The target was UPF0166 protein PH1503.

Target sequence: MVEVEHWNTLRLRIYIGENDKWEGRPLYKVIVEKLREMGIAGATVYRGIYGFGKKSRVHSSDVIRLSTDLPIIVEVVDRGHNIEKVVNVIKPMIKDGMITVEPTIVLWVGTQEEIKKFEEDAIAERQ

Starting binder sequence: MTATERFFAAVREIMESGDPSWPLPLGAPKDIANEYADKYSPSVKAILKKHGILDEDGEYVEDLD

All structures and binding outcomes described here were predicted by computation, and none was measured in an assay.

The first step, L24F in the binder's first strand, was predicted to diminish binding relative to the parent sequence (the best design so far, here the starting binder). L24 had formed a backbone hydrogen bond with target V101, whereas the variant could not be placed reliably on the target. Phenylalanine can make the same bond, so the contacts did not explain the loss; leucine may have helped hold the strand in position.

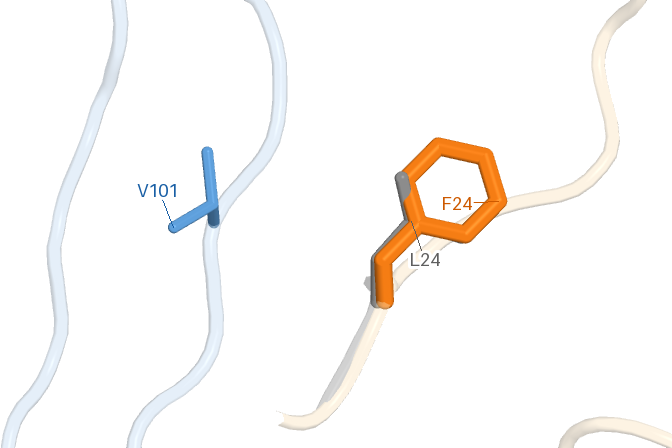
Binder replacement L24F near target V101, with the old side chain in gray, the new one in orange and target residues in blue. Throughout, dashed lines are the polar contacts of just the one model drawn; only those that persist from model to model count as bonds in the text.

Combining M15K and L24S was also predicted to be deleterious, and the binding mode became uncertain. M15, in the binder's first helix, had packed against target W7, N8, L10 and P103. A charged lysine might suit this largely nonpolar patch poorly, but its effect could not be separated from that of serine in the strand.

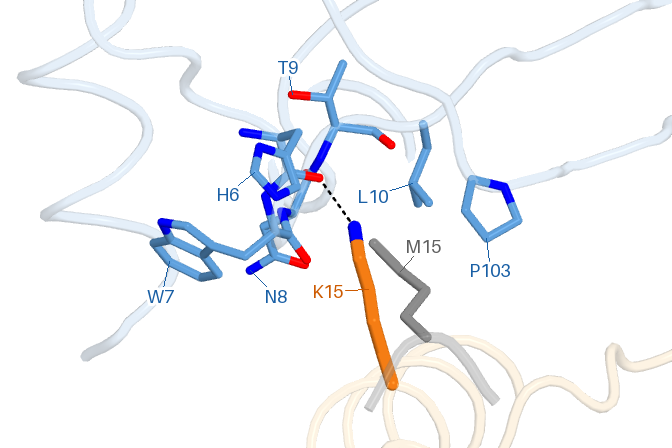
M15K beside target W7, N8, L10 and P103.

With P23T, in the loop preceding that strand, computed binding went up sharply. Threonine preserved proline's packing on target T100 and E102 and added a hydrogen bond to E102. Binder W22 also gained contact with target V101, while binder F8 lost it. The benefit plausibly came from a small, branched side chain able both to pack and to donate a hydrogen bond to the acidic residue. This variant became the parent sequence.

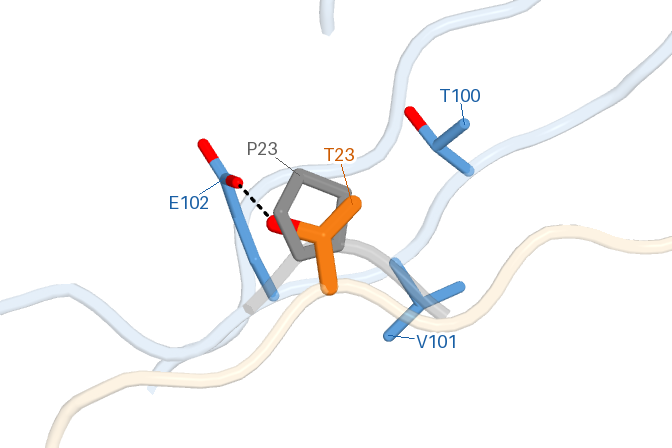
P23T alongside target T100, V101 and E102.

The next step joined F8I, T23S and A28N, and its predicted effect was strongly negative. No dependable complex was obtained. In the parent sequence, binder F8 had rested on I83, E84 and V87 of a target helix, binder T23 had engaged target T100 and E102, and binder A28 had contacted target M98. A smaller side chain at 8, a missing methyl group at 23 or added polarity at 28 could each have contributed.

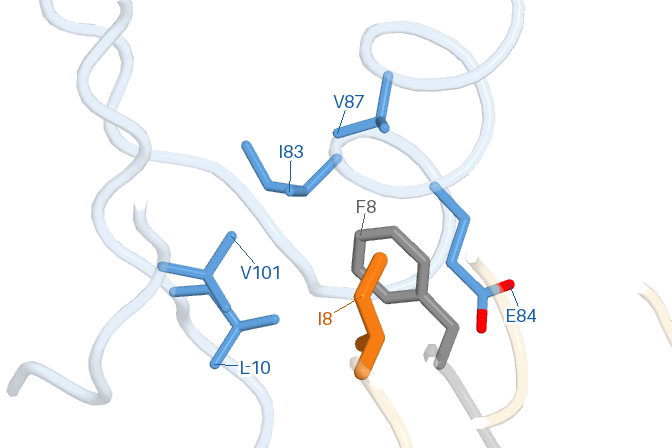
F8I among target L10, I83, E84, V87 and V101.

E5R together with L24H was predicted to diminish binding greatly, again leaving the binder's placement unresolved. E5, in the first helix, had only grazed target E84, while L24 had paired with the backbone of target V101. The earlier result with phenylalanine made position 24 the likelier cause, although neither replacement was tested alone.

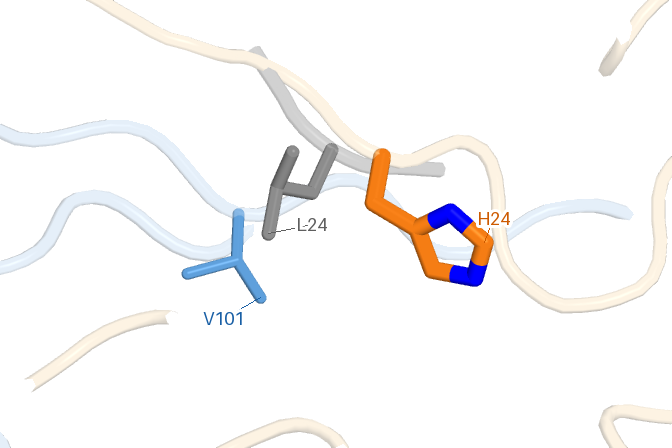
L24H next to target V101.

Computed binding went down steeply with V11N, and the model gave no trustworthy arrangement of the two chains. V11 had packed from the binder's first helix onto target L10. Asparagine is similar in size but polar, and its amide would probably have lacked hydrogen-bond partners against the leucine.

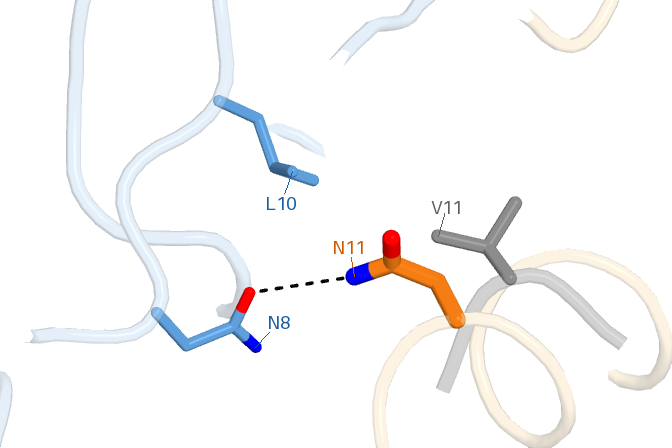
V11N near target N8 and L10.

The pair P20R and G27I was predicted to boost binding. In the binder's loop, P20 had hardly reached target P103, whereas arginine lay against both target W7 and P103. In the strand, G27 had only brushed target G97 and M98, whereas isoleucine packed on target I94 and I99 and formed a backbone hydrogen bond with I99. Elsewhere, binder T4 gained a hydrogen bond to target K91, binder M15 packed on target P103, and binder L26 exchanged target K91 for V87. Arginine's long side chain suits ring surfaces, and isoleucine favors strands, so either replacement may have helped. Both were carried forward.

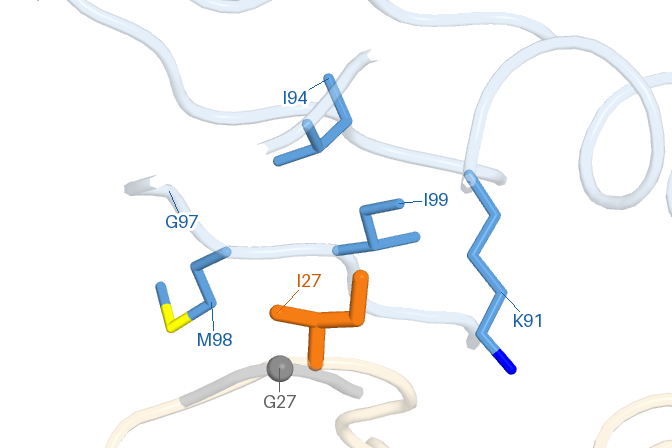
G27I beside target K91, I94, G97, M98 and I99.

L64N, near the binder's C-terminus, was predicted to be neutral and was not retained. L64 had made a backbone hydrogen bond to target K91 in the starting design, but by this step neither leucine nor asparagine contacted the target consistently, which probably explained the tolerance.

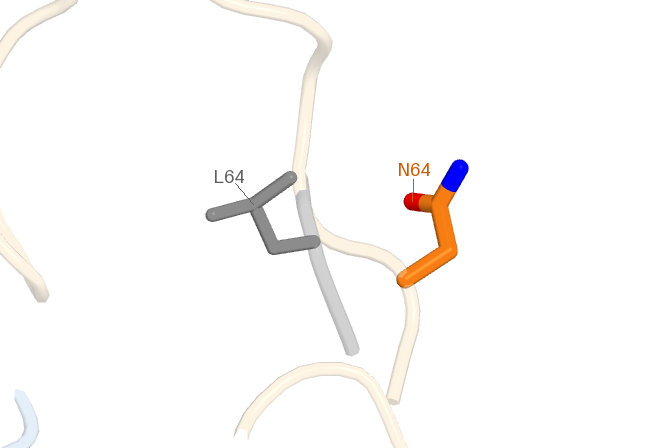
L64N, with the old binder laid onto the new pose and no target residue close enough to be drawn.

For L26M with A28W, the predicted effect was large and negative. Methionine kept leucine's packing on target V87 and its backbone bond to target I99, but no longer packed on I99. Alanine had sat against target M98, whereas tryptophan merely skimmed target K95, G97 and M98. The backbone bond from binder I27 to target I99 also disappeared, as did the hydrogen bond from binder T4 to target K91. Together, the new side chains appeared to loosen this end of the strand pairing.

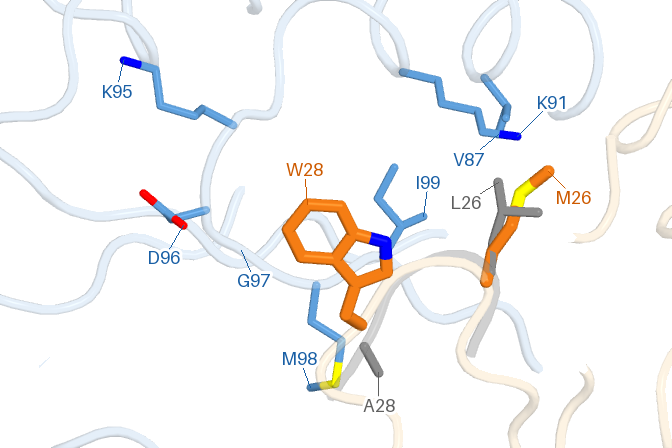
L26M and A28W near target V87, K91, K95, G97, M98 and I99.

Y40L left computed binding essentially unchanged, and the parent sequence was kept. Neither residue at this binder loop position made lasting contact with the target, so the interface presumably had no need of the aromatic ring.

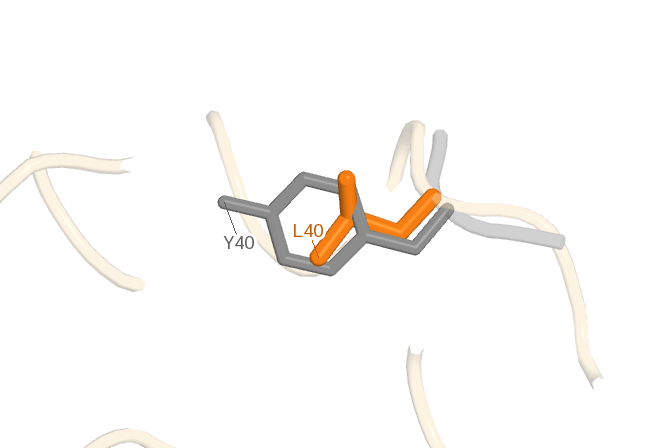
Y40L, with no target residue close enough to be drawn.

A step combining V11P, L24K and L26K was predicted to be highly deleterious and yielded no credible binding mode. Binder V11 had packed on target L10, binder L24 had paired with target V101, and binder L26 had engaged target V87 and I99. Proline tends to break helices, and the lysines put charges in place of nonpolar strand residues, so any of the three could have been responsible.

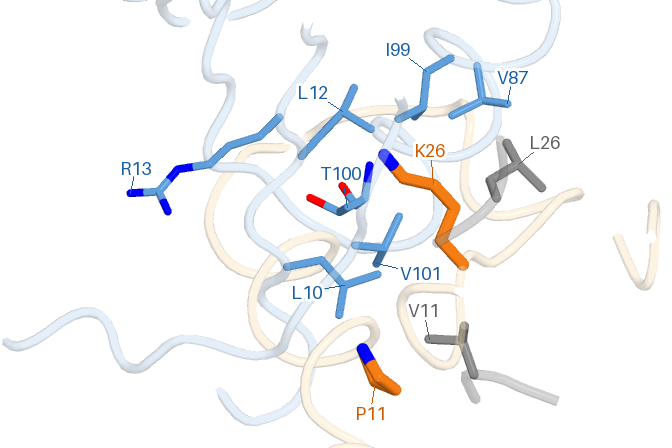
L26K and V11P near target L10, V87, I99 and V101, with the variant laid onto the earlier design's pose.

F7Y, R20Y and L26M together sent computed binding far down. Tyrosine at binder position 7 packed on target V101 as phenylalanine had. Tyrosine at 20 kept target P103 but lost W7, and binder M15 lost its contact with target P103. Methionine at 26 again failed to pack on target I99. That recurring loss suggested that branched leucine fitted the site better, although L26M was never tested in isolation.

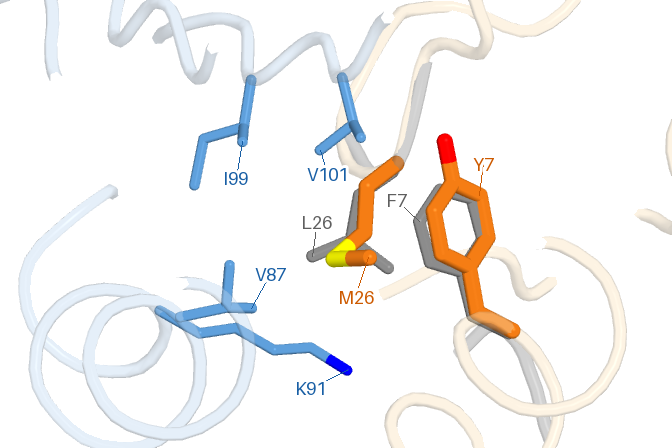
L26M and F7Y beside target V87, K91, I99 and V101.

The combination of A3Y, P42D and S43K was predicted to be beneficial. Tyrosine in the binder's first helix only grazed target K91, as alanine had, and positions 42 and 43 in its third helix had no persistent target contact before or after. The gain at the interface was a salt bridge between binder D63 and target K91. The replacements may have acted indirectly through the binder's fold, but their own contacts did not account for the result. All three entered the parent sequence.

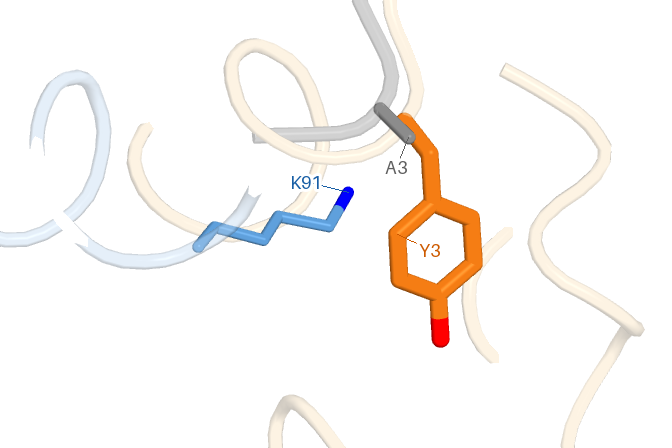
A3Y near target K91.

P25H with I27W, both in the binder's first strand, was predicted to diminish binding substantially. Histidine packed on target M98 and T100, where proline had only lightly met target I99 and T100. Tryptophan kept the backbone bond and packing with target I99 but gave up isoleucine's contacts with target I94 and M98. Binder R20 also lost its packing on target W7, while binder F8 gained target L10. The indole may have fitted poorly where isoleucine had sat, and removing proline may have altered the strand's shape.

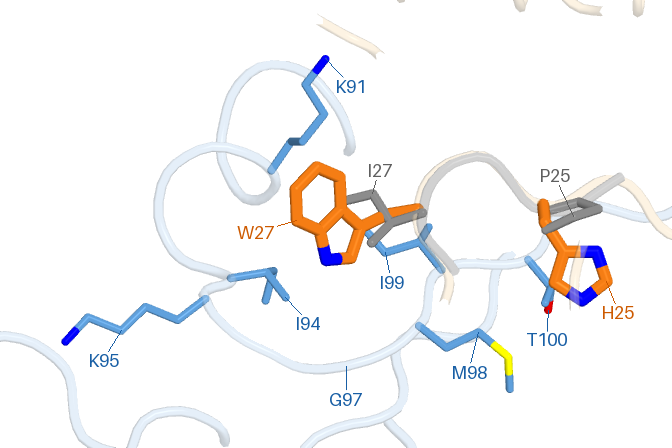
I27W and P25H near target I94, G97, M98, I99 and T100.

The predicted effect of V11Y with M15T was strongly negative. Tyrosine reached beyond target L10 to V101, E102 and P103 and hydrogen-bonded to the V101 backbone, while binder W22 lost its packing on those same three residues. Threonine gave up methionine's packing on target N8, L10 and P103, remaining only marginally near W7 and P103. Binder T4, F8 and R20 gained contacts with target V87, L10 and the T9 backbone, respectively, but these evidently did not compensate. Tyrosine probably displaced W22, and threonine was probably too short to fill methionine's place.

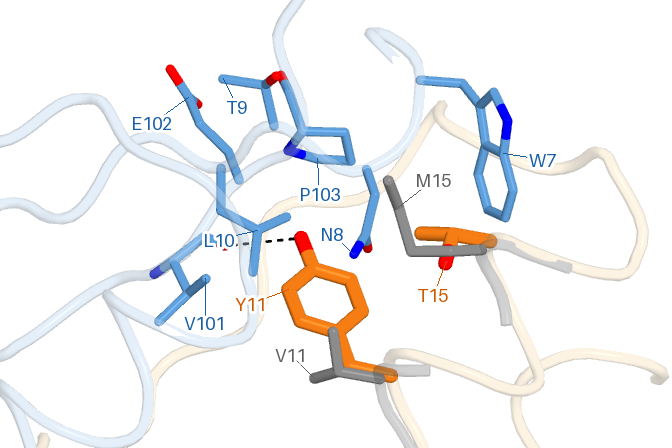
M15T and V11Y among target W7, N8, L10, V101, E102 and P103.

On its own, L24R was predicted to be severely deleterious. The parent sequence had a backbone bond from this position to target V101, but the variant had no well-defined placement. Every variant lacking L24, whether the substitute was aromatic, polar or charged, had fared worse in the predictions, consistent with leucine supporting the binder's own structure around the strand.

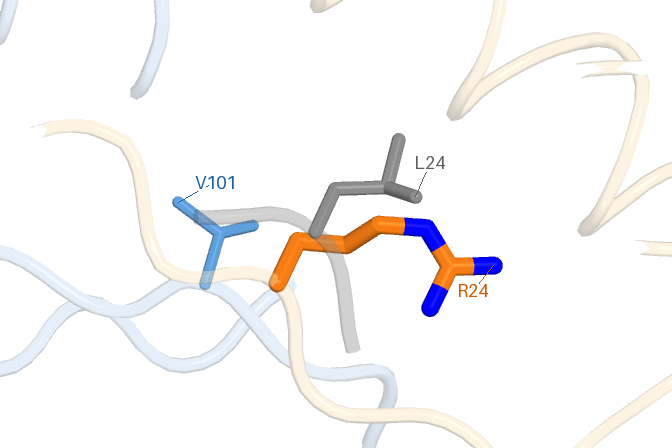
L24R next to target V101.

Computed binding dropped markedly with R20S and P25S. Arginine had packed on target W7 and P103 and hydrogen-bonded to the W7 backbone, whereas serine scarcely reached P103. At binder position 25, serine was as peripheral to target I99 as proline had been. Binder M15 lost target P103, although binder F8 gained target L10 and binder I27 gained target K91. Lost reach at 20 was a plausible cause, but greater flexibility at 25 could not be excluded.

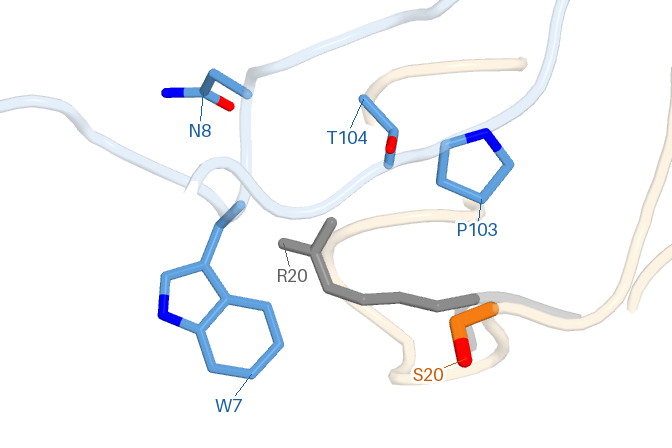
R20S near target W7, N8, P103 and T104.

T23D was predicted to diminish binding. Aspartate still packed on target E102, but it lost threonine's hydrogen bond to that residue and its contact with target T100. Binder R20 no longer packed on target W7, while binder I27 gained target K91. Placing a carboxylate beside E102 probably exchanged a favorable polar interaction for repulsion.

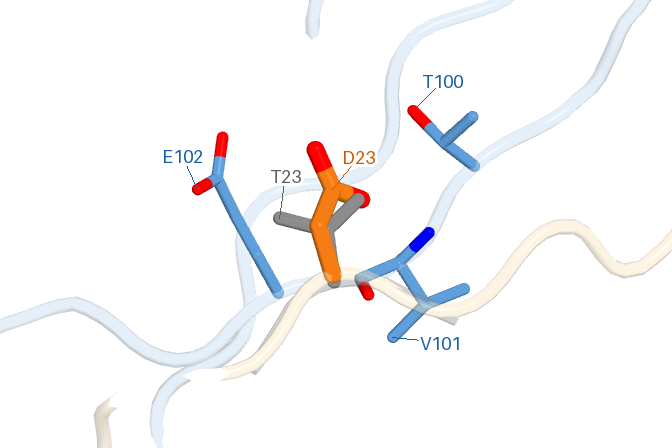
T23D alongside target T100, V101 and E102.

E5D was predicted to be neutral and was not adopted. Glutamate in the binder's first helix had made only glancing contact with target E84, and aspartate placed a like charge close to it. Unlike the pairing at position 23, this one replaced no hydrogen bond and added no new charge, which may explain why it was tolerated.

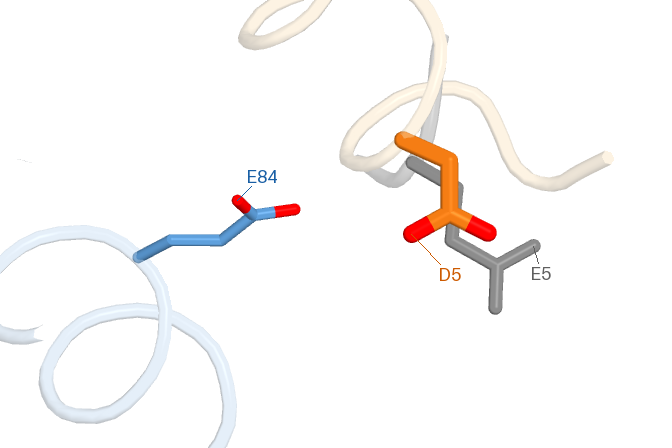
E5D near target E84.

The best design overall carried A3Y, P20R, P23T, G27I, P42D and S43K. It was predicted to bind far better than the starting binder, and its interface was modelled with confidence.

Final binder sequence: MTYTERFFAAVREIMESGDRSWTLPLIAPKDIANEYADKYSDKVKAILKKHGILDEDGEYVEDLD

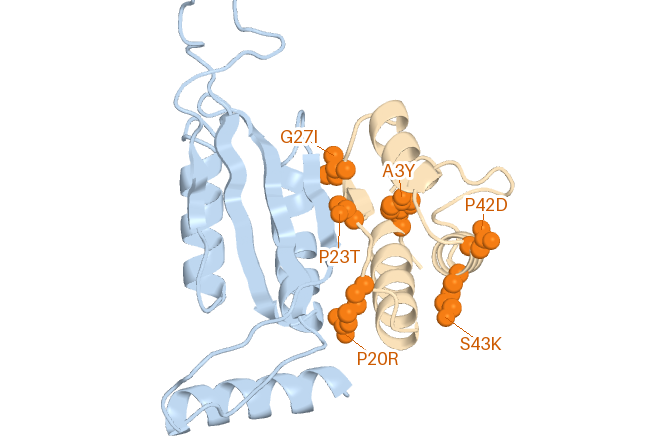
The whole final complex, with the target in pale blue, the binder in pale orange and side chains that differ from the start as orange spheres.

The predictions favored a binder that paired a short strand with target I99 and V101 through the backbones of L24, L26 and I27. Branched nonpolar side chains suited this strand: leucine at 24, leucine at 26 against target V87 and I99, and isoleucine at 27 against target I94, M98 and I99, followed by a small alanine on target M98. In the binder's first helix, the favored design placed phenylalanines at 7 and 8 over target V101 and the I83–V87 surface, a compact valine at 11 on target L10, and a long methionine at 15 on target N8, L10 and P103.

In the binder's loop, the clearest single predicted gain came from threonine at 23, a neutral hydrogen-bond donor for target E102. Beside it, W22 covered target V101 to P103, and the long arginine at 20 reached target W7. Polar contacts completed the interface, from binder R12 to target E84 and from binder T4 and D63 to target K91.

The predictions argued against replacing L24, making position 11 polar or placing an acid at 23. With less certainty, because the replacements came in combinations, they also disfavored bulky aromatics at 11, 27 and 28, shorter side chains at 8, 15 and 20, methionine or lysine at 26, and loss of proline at 25. Binder positions 5, 40 and 64 tolerated the replacements tested alone, with no predicted gain.